The target is a ferritin-like domain-containing protein from Brevibacillus.

Target sequence: METKRKPRSEIMHPSHDYNQLVQDLQKATQGEYEAIEFYKALSRLAPPDHIRYIEQIGRDERSEHIVNFTKYYRQLTHREPVLRPVTTLPTDYVAGVKKAIDDEQEAADFYQKVYLRSRDPYVRGLFFEAMTDEMRHATRLAFLYSNYFLEQGKI

Starting minibinder sequence: MDIDEVAKKFVKLLKDLKNGEISLDELFDKFDDVFDEFKKIARKNEDAMDDYQDAFEEIQKGL

All structures and effects described here are predictions from a structural model and have not been verified by measurement.

## Design 1

The takeaway for Gln53→Thr is that predicted binding holds steady. In the binder's third helix, Gln53 packs against target Met135, which the shorter threonine only grazes, so this contact seems to contribute little. The starting design remains the parent, the best design so far.

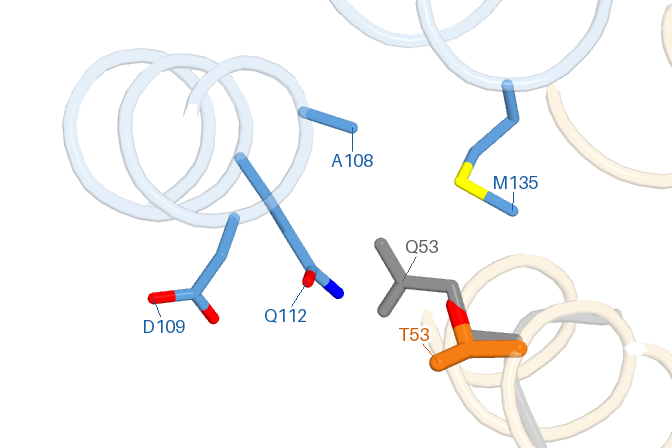
Gln53→Thr near target Gln112 and Met135, with the old side chain gray, the new one orange and target residues blue. Each close-up shows one of several predicted models, with close polar atoms joined by dashes; the description keeps to bonds found in a majority of the models.

## Design 2

The predicted outcome for Leu24→Tyr with Phe56→Tyr is a large loss against the parent. In the second helix, Tyr24 keeps the leucine's packing on target Tyr53, Leu144 and Asn147 and hydrogen-bonds to target His50 and Asn147. In the third, Tyr56 hydrogen-bonds to the backbone of target Ala138 but gives up the phenylalanine's packing on Ile101, Met135 and Ala142. The new bonds may not repay the cost of burying hydroxyls, though neither change can be blamed individually. Both are dropped.

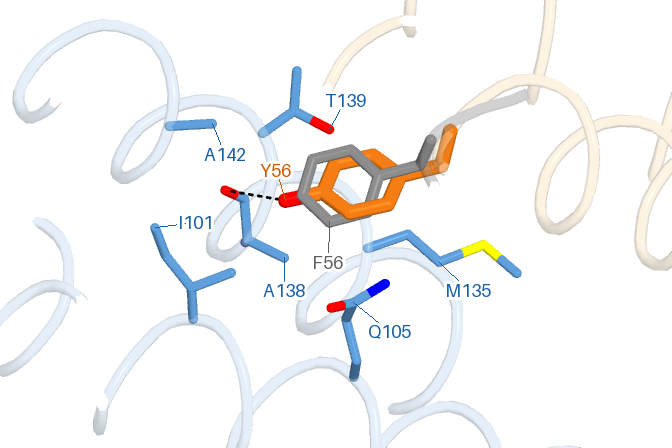
Phe56→Tyr among target Ile101, Gln105, Met135, Ala138, Thr139 and Ala142.

## Design 3

Modelled binding after Leu24→Trp and Glu46→Trp is far worse than the parent's. Trp24 keeps the old contacts and adds target Phe143. In the loop between the second and third helices, Trp46 extends the glutamate's packing to target Gln112, Phe128 and Met131 but loses its salt bridge to Arg124. Binder Asp50 also loses its hydrogen bond to target Gln112. Added bulk may disturb the fit, and neither change is kept.

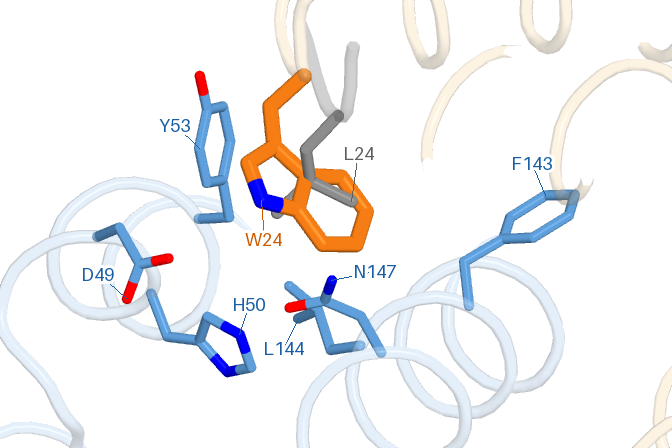
Leu24→Trp near target Tyr53, Phe143, Leu144 and Asn147.

## Design 4

The binder with Leu63→Val should bind about as avidly as the parent. This C-terminal residue stays on target Tyr145 and trades Ala142 for Ser146, an apparently even exchange. Leucine is retained.

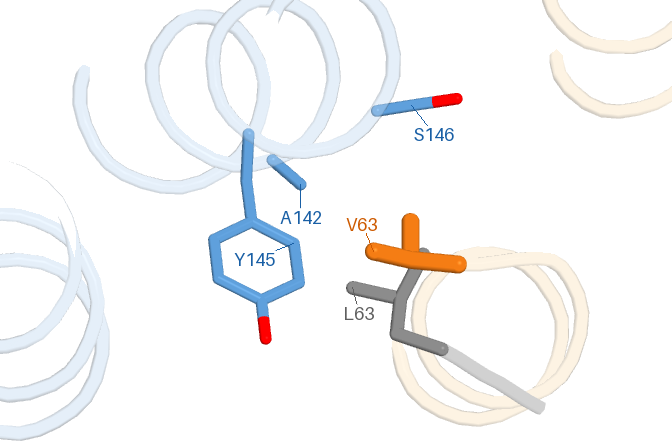
Leu63→Val beside target Ala142, Tyr145 and Ser146.

## Design 5

Phe28→Met is predicted to help binding. From the second helix, methionine touches the same target residues as phenylalanine: Tyr53, Arg140, Phe143 and Leu144. Binder Leu17 gains packing on target Leu150, while binder Asp25 loses a backbone hydrogen bond with target Tyr53. The contacts do not clearly explain the gain, though a flexible chain may fit this largely hydrophobic patch better than a rigid ring. This design becomes the parent.

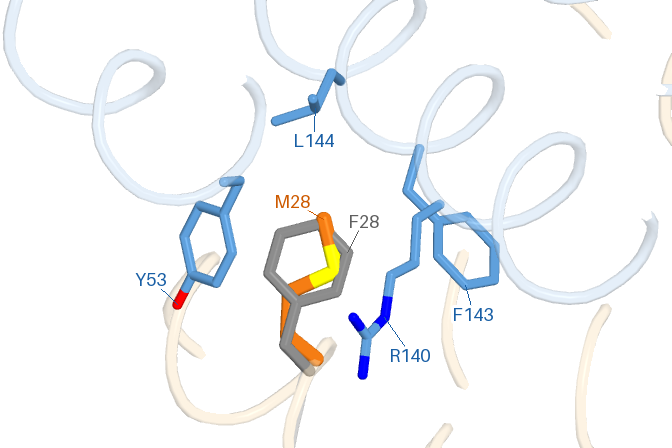
Phe28→Met against target Tyr53, Arg140, Phe143 and Leu144.

## Design 6

With Leu14→Gly in the binder, predicted affinity holds. In this parent, Leu14 of the first helix only brushes target Phe143 and Ser146, and glycine only brushes Phe143, so there is probably little to lose. The change is not adopted.

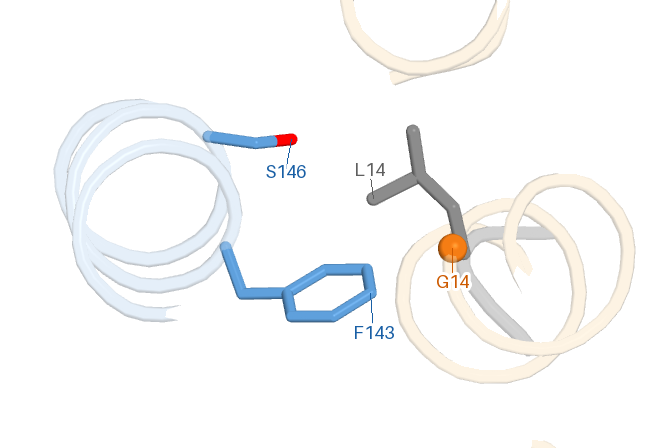
Leu14→Gly near target Phe143 and Ser146.

## Design 7

For Leu14→Met with Leu27→Thr, the takeaway is that predicted binding improves. Met14 packs on target Ala142, Phe143 and Ser146, where leucine made little contact, and the smaller Thr27 in the second helix stays on Phe143. Binder Leu13, Leu17 and Leu24 also close onto that target ring, although Leu17 leaves target Leu150. Fuller burial of the ring may explain the gain, which cannot be assigned to either change alone. Both join Met28 in the new parent.

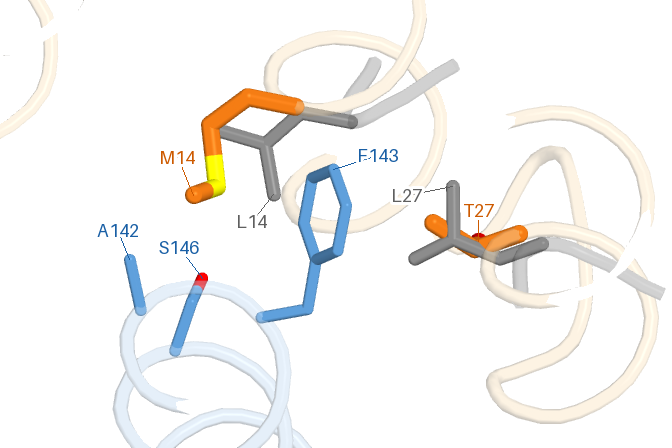
Leu14→Met and Leu27→Thr near target Ala142, Phe143 and Ser146.

## Design 8

Relative to the parent, the computed outcome for Phe35→His is a loss. In the second helix, histidine keeps the packing on target Thr132 and Arg136 and hydrogen-bonds to the Thr132 backbone. However, the smaller, more polar ring leaves target Met135, and binder Asp36 loses its salt bridge to target Arg136. These losses may contribute to the decline. Phenylalanine stays.

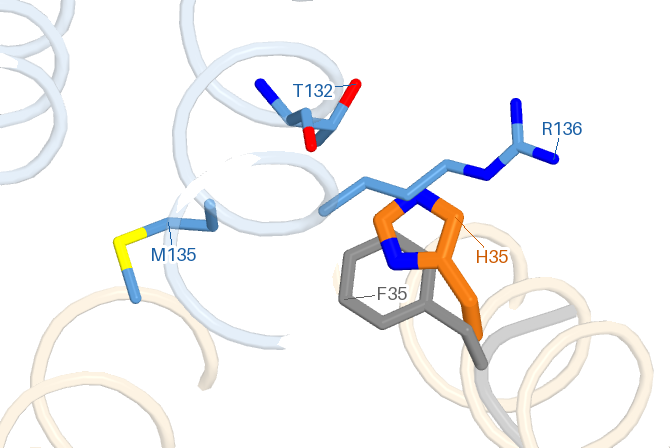
Phe35→His beside target Thr132, Met135 and Arg136.

## Design 9

Predicted binding after Phe35→His and Glu46→Asp is on par with the parent's. His35 again leaves target Met135, and the binder's Asp36 bridge is again lost. Asp46 preserves the glutamate's salt bridge to target Arg124 and hydrogen-bonds to Tyr115, while binder Lys18 gains contact with target Ser146. These additions may offset the histidine's cost. The parent is unchanged.

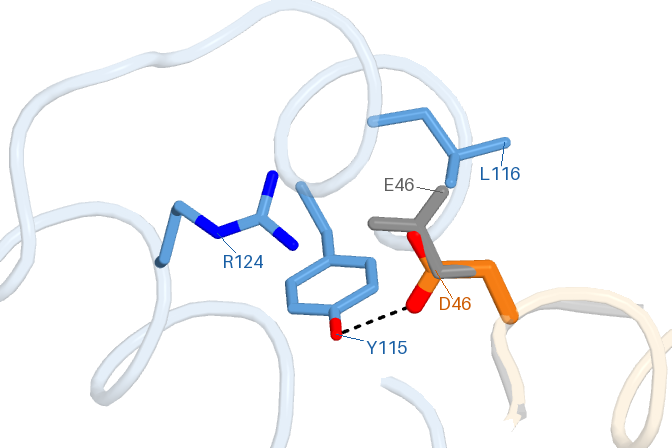
Glu46→Asp near target Tyr115, Leu116 and Arg124.

## Design 10

The binder with Met49→Phe should bind as avidly as the parent. From the third helix, the ring stays on target Met131 and Met135 and exchanges Gln112 for Tyr115 and Phe128. Binder Asp50 loses its hydrogen bond to target Gln112, perhaps cancelling the added aromatic packing. Methionine is retained.

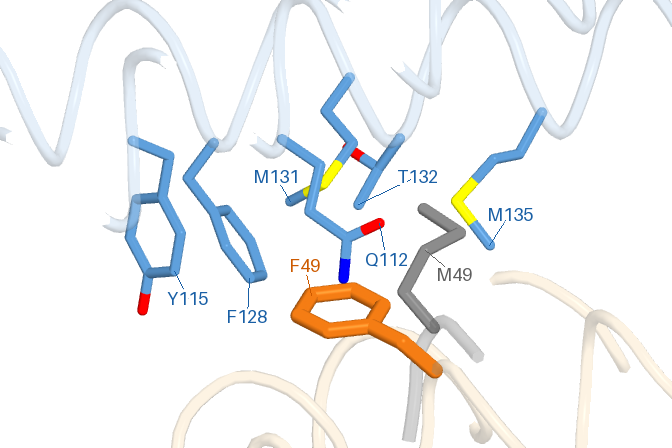
Met49→Phe among target Gln112, Tyr115, Phe128, Met131 and Met135.

## Design 11

Phe31→Trp hurts binding in the model. In the second helix, phenylalanine packs on target Arg136, Thr139, Arg140 and Phe143. Tryptophan leaves both arginines and hydrogen-bonds to Thr139, while binder Tyr52 loses its own bond to that threonine. The larger ring seems to suit this site poorly and is dropped.

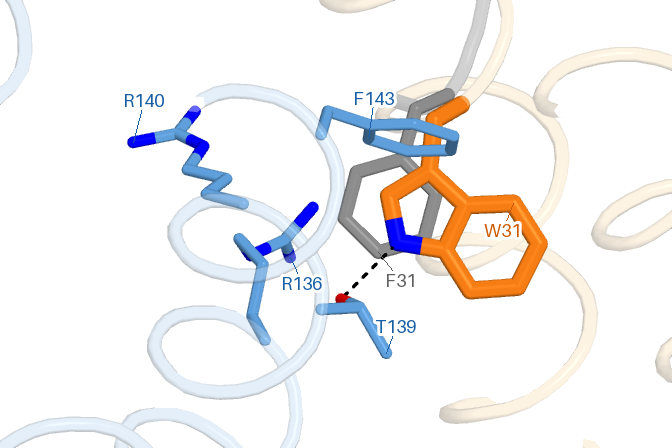
Phe31→Trp against target Arg136, Thr139, Arg140 and Phe143.

## Design 12

When Lys18→Gln and Phe35→His enter the binder together, predicted affinity holds. In the first helix, Gln18 hydrogen-bonds to target Ser146, which lysine scarcely reaches. His35 again leaves target Met135, and binder Asp32 and Asp36 both lose their bridges to target Arg136. The new bond may compensate, or the histidine's cost may be modest. Neither change is kept.

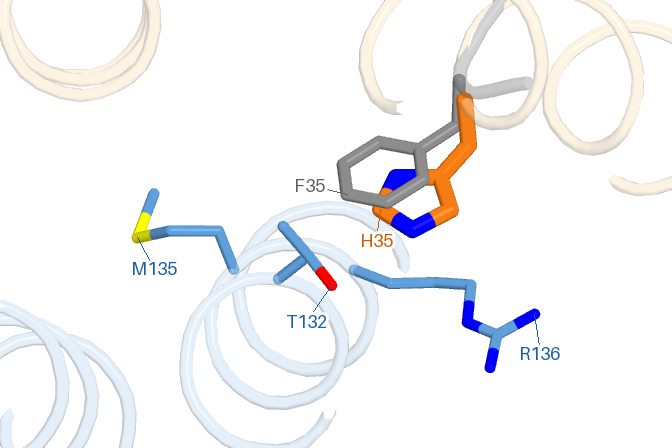
Phe35→His near target Thr132, Met135 and Arg136.

## Design 13

The takeaway for Glu46→Arg with Phe56→Ala is that predicted binding deteriorates sharply. Reversing the loop's charge replaces the salt bridge to target Arg124 with one to Glu129. Ala56 makes no lasting contact, vacating the target surface formed by Ile101, Gln105, Met135, Ala138, Thr139 and Ala142. Either change could be responsible, and both are discarded.

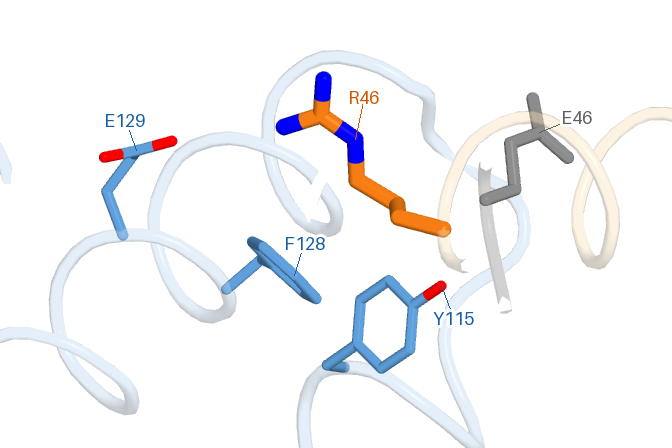
Glu46→Arg near target Tyr115, Phe128 and Glu129, with the old binder laid onto the new pose.

## Design 14

The modelled outcome for Leu24→Trp alone is no net change from the parent. Tryptophan keeps the leucine's contacts, reaches target Asp49 and His50, and hydrogen-bonds to the Asp49 backbone, while binder Met28 leaves target Leu144. This tolerance points to Glu46→Trp, or the combination, as the problem in design 3, although the parent then differed. Leucine stays.

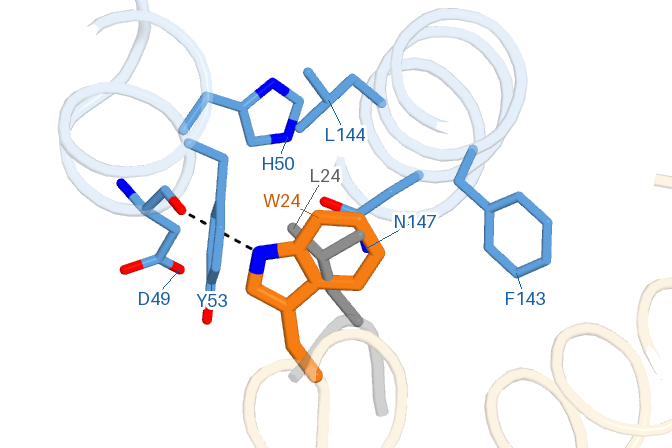
Leu24→Trp among target Asp49, His50, Tyr53, Phe143, Leu144 and Asn147.

## Design 15

Computed binding after Leu24→Ala and Lys39→His is far worse than the parent's. Ala24 retains only target Asn147, losing Tyr53, Phe143 and Leu144. In the same helix, His39 stays on target Phe128 and Thr132 and no longer holds a like charge near Arg136, but a hydrogen bond replaces the salt bridge to Glu129. Lost packing and lost charge pairing are both plausible causes. Neither change is kept.

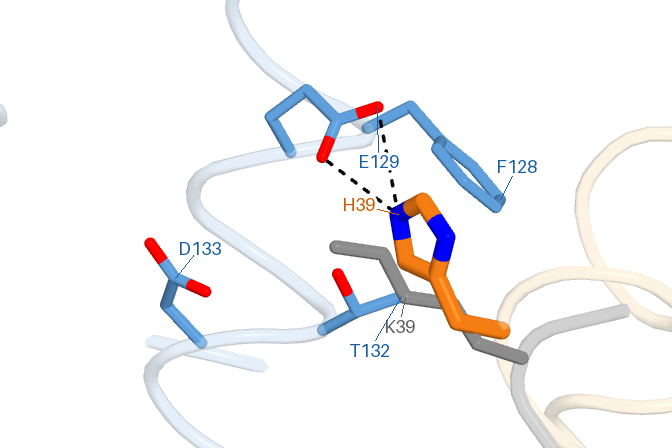
Lys39→His near target Phe128, Glu129 and Thr132.

## Design 16

The binder with Glu46→Pro and Gln60→Lys should bind about as avidly as the parent. Pro46 stays on target Tyr115 but gives up Leu116 and the Arg124 bridge. In the third helix, Lys60 keeps the glutamine's hydrogen bond to target Gln105, packs on Ile101 and pairs with Asp102. Gains there may balance the loop's losses and the loss of the binder's bridges to target Arg136. The parent stands.

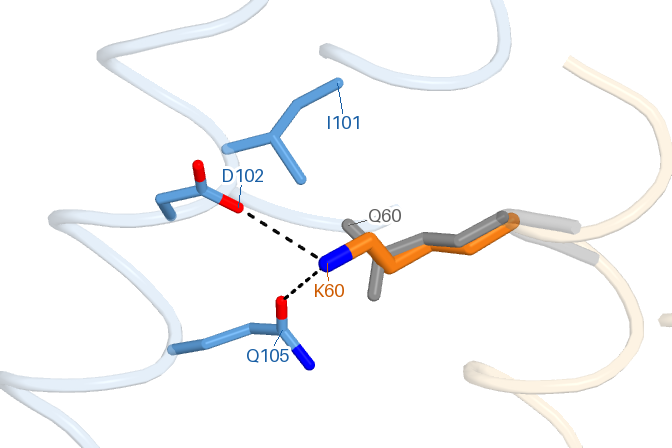
Gln60→Lys beside target Ile101, Asp102 and Gln105.

## Design 17

Phe10→Ser is predicted neither to help nor to hurt binding. Phe10, in the first helix, has no stable target contact, and serine only skims target Phe143, consistent with a peripheral position. The change is not adopted.

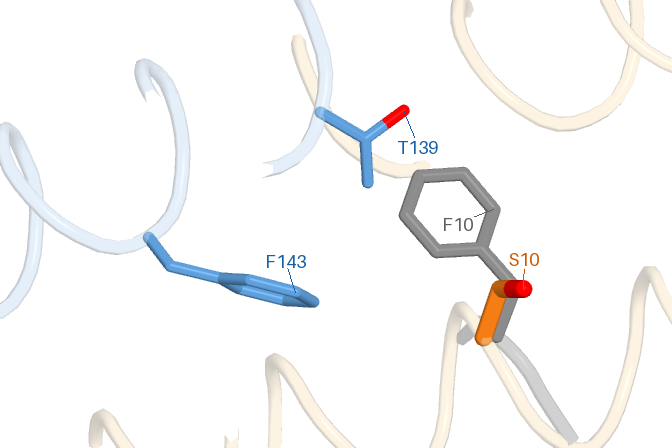
Phe10→Ser near target Thr139 and Phe143.

## Design 18

With Asp32→Lys and Tyr52→Met in the binder, predicted affinity falls. In the second helix, Asp32 bridges target Arg136 and Arg140, whereas the like-charged lysine makes no lasting contact. In the third, Met52 loses the tyrosine's hydrogen bond to target Thr139 and most of its packing on Met135. Either loss could matter, and both changes are dropped.

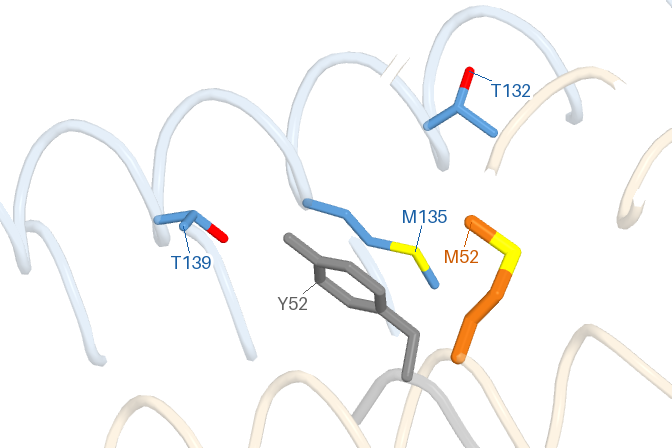
Tyr52→Met near target Thr132, Met135 and Thr139.

## Design 19

For Phe56→Gln, the takeaway is that predicted binding holds steady. Glutamine packs only on target Ala138 and Thr139 but hydrogen-bonds to both, through the backbone in the case of Ala138. Polar contacts can apparently replace some of the ring's packing, so polarity at this position is not enough to explain design 2. Phenylalanine is retained.

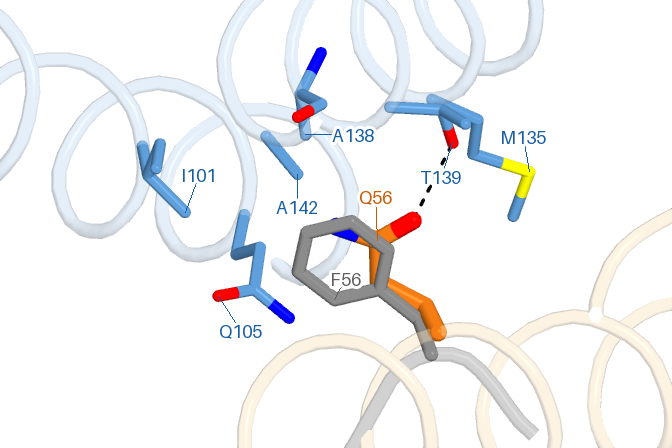
Phe56→Gln among target Ile101, Gln105, Met135, Ala138, Thr139 and Ala142.

## What the predictions favor

The best design overall is design 7, which carries Leu14→Met, Leu27→Thr and Phe28→Met. It has a confidently modelled interface and is predicted to bind better than the start.

Final sequence: MDIDEVAKKFVKLMKDLKNGEISLDETMDKFDDVFDEFKKIARKNEDAMDDYQDAFEEIQKGL

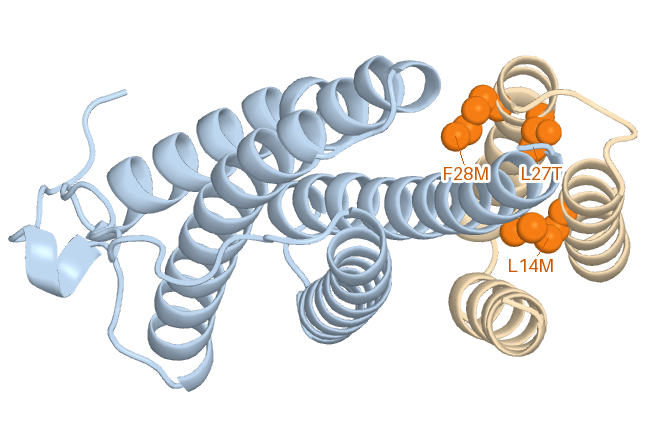
The final complex, with the target pale blue, the binder pale orange and side chains that differ from the start as orange spheres.

The predictions favor close, mostly nonpolar packing around target Phe143. Both improvements arise there, with methionine at binder position 28 and the pairing of Met14 with Thr27. Binder position 24 accepts leucine or tryptophan against target Tyr53 and Leu144. Along the target helix running from Thr132 to Phe143, phenylalanine is preferred to tryptophan at binder position 31 and, less consistently, to histidine at 35. Binder position 56 accepts phenylalanine or a hydrogen-bonding glutamine.

Around this packing, the best design matches the target's charges: binder Asp25 meets target Arg52, Asp32 and Asp36 meet the target's Arg136 and Arg140 patch, Glu46 meets target Arg124, and Lys39 and Arg43 meet target Glu129. Binder Tyr52 adds a hydrogen bond to target Thr139. Not every bridge appears essential, and binder positions 10, 49, 53 and 63 tolerate the replacements tried.

The predictions argue against charge reversal at binder positions 32 and 46, tryptophan at 46, alanine or tyrosine at 24 and 56, histidine at 39 and methionine at 52, although each of these appears only in a pair and cannot be blamed alone. Extra bulk or an extra hydrogen bond does not by itself improve predicted binding to this target.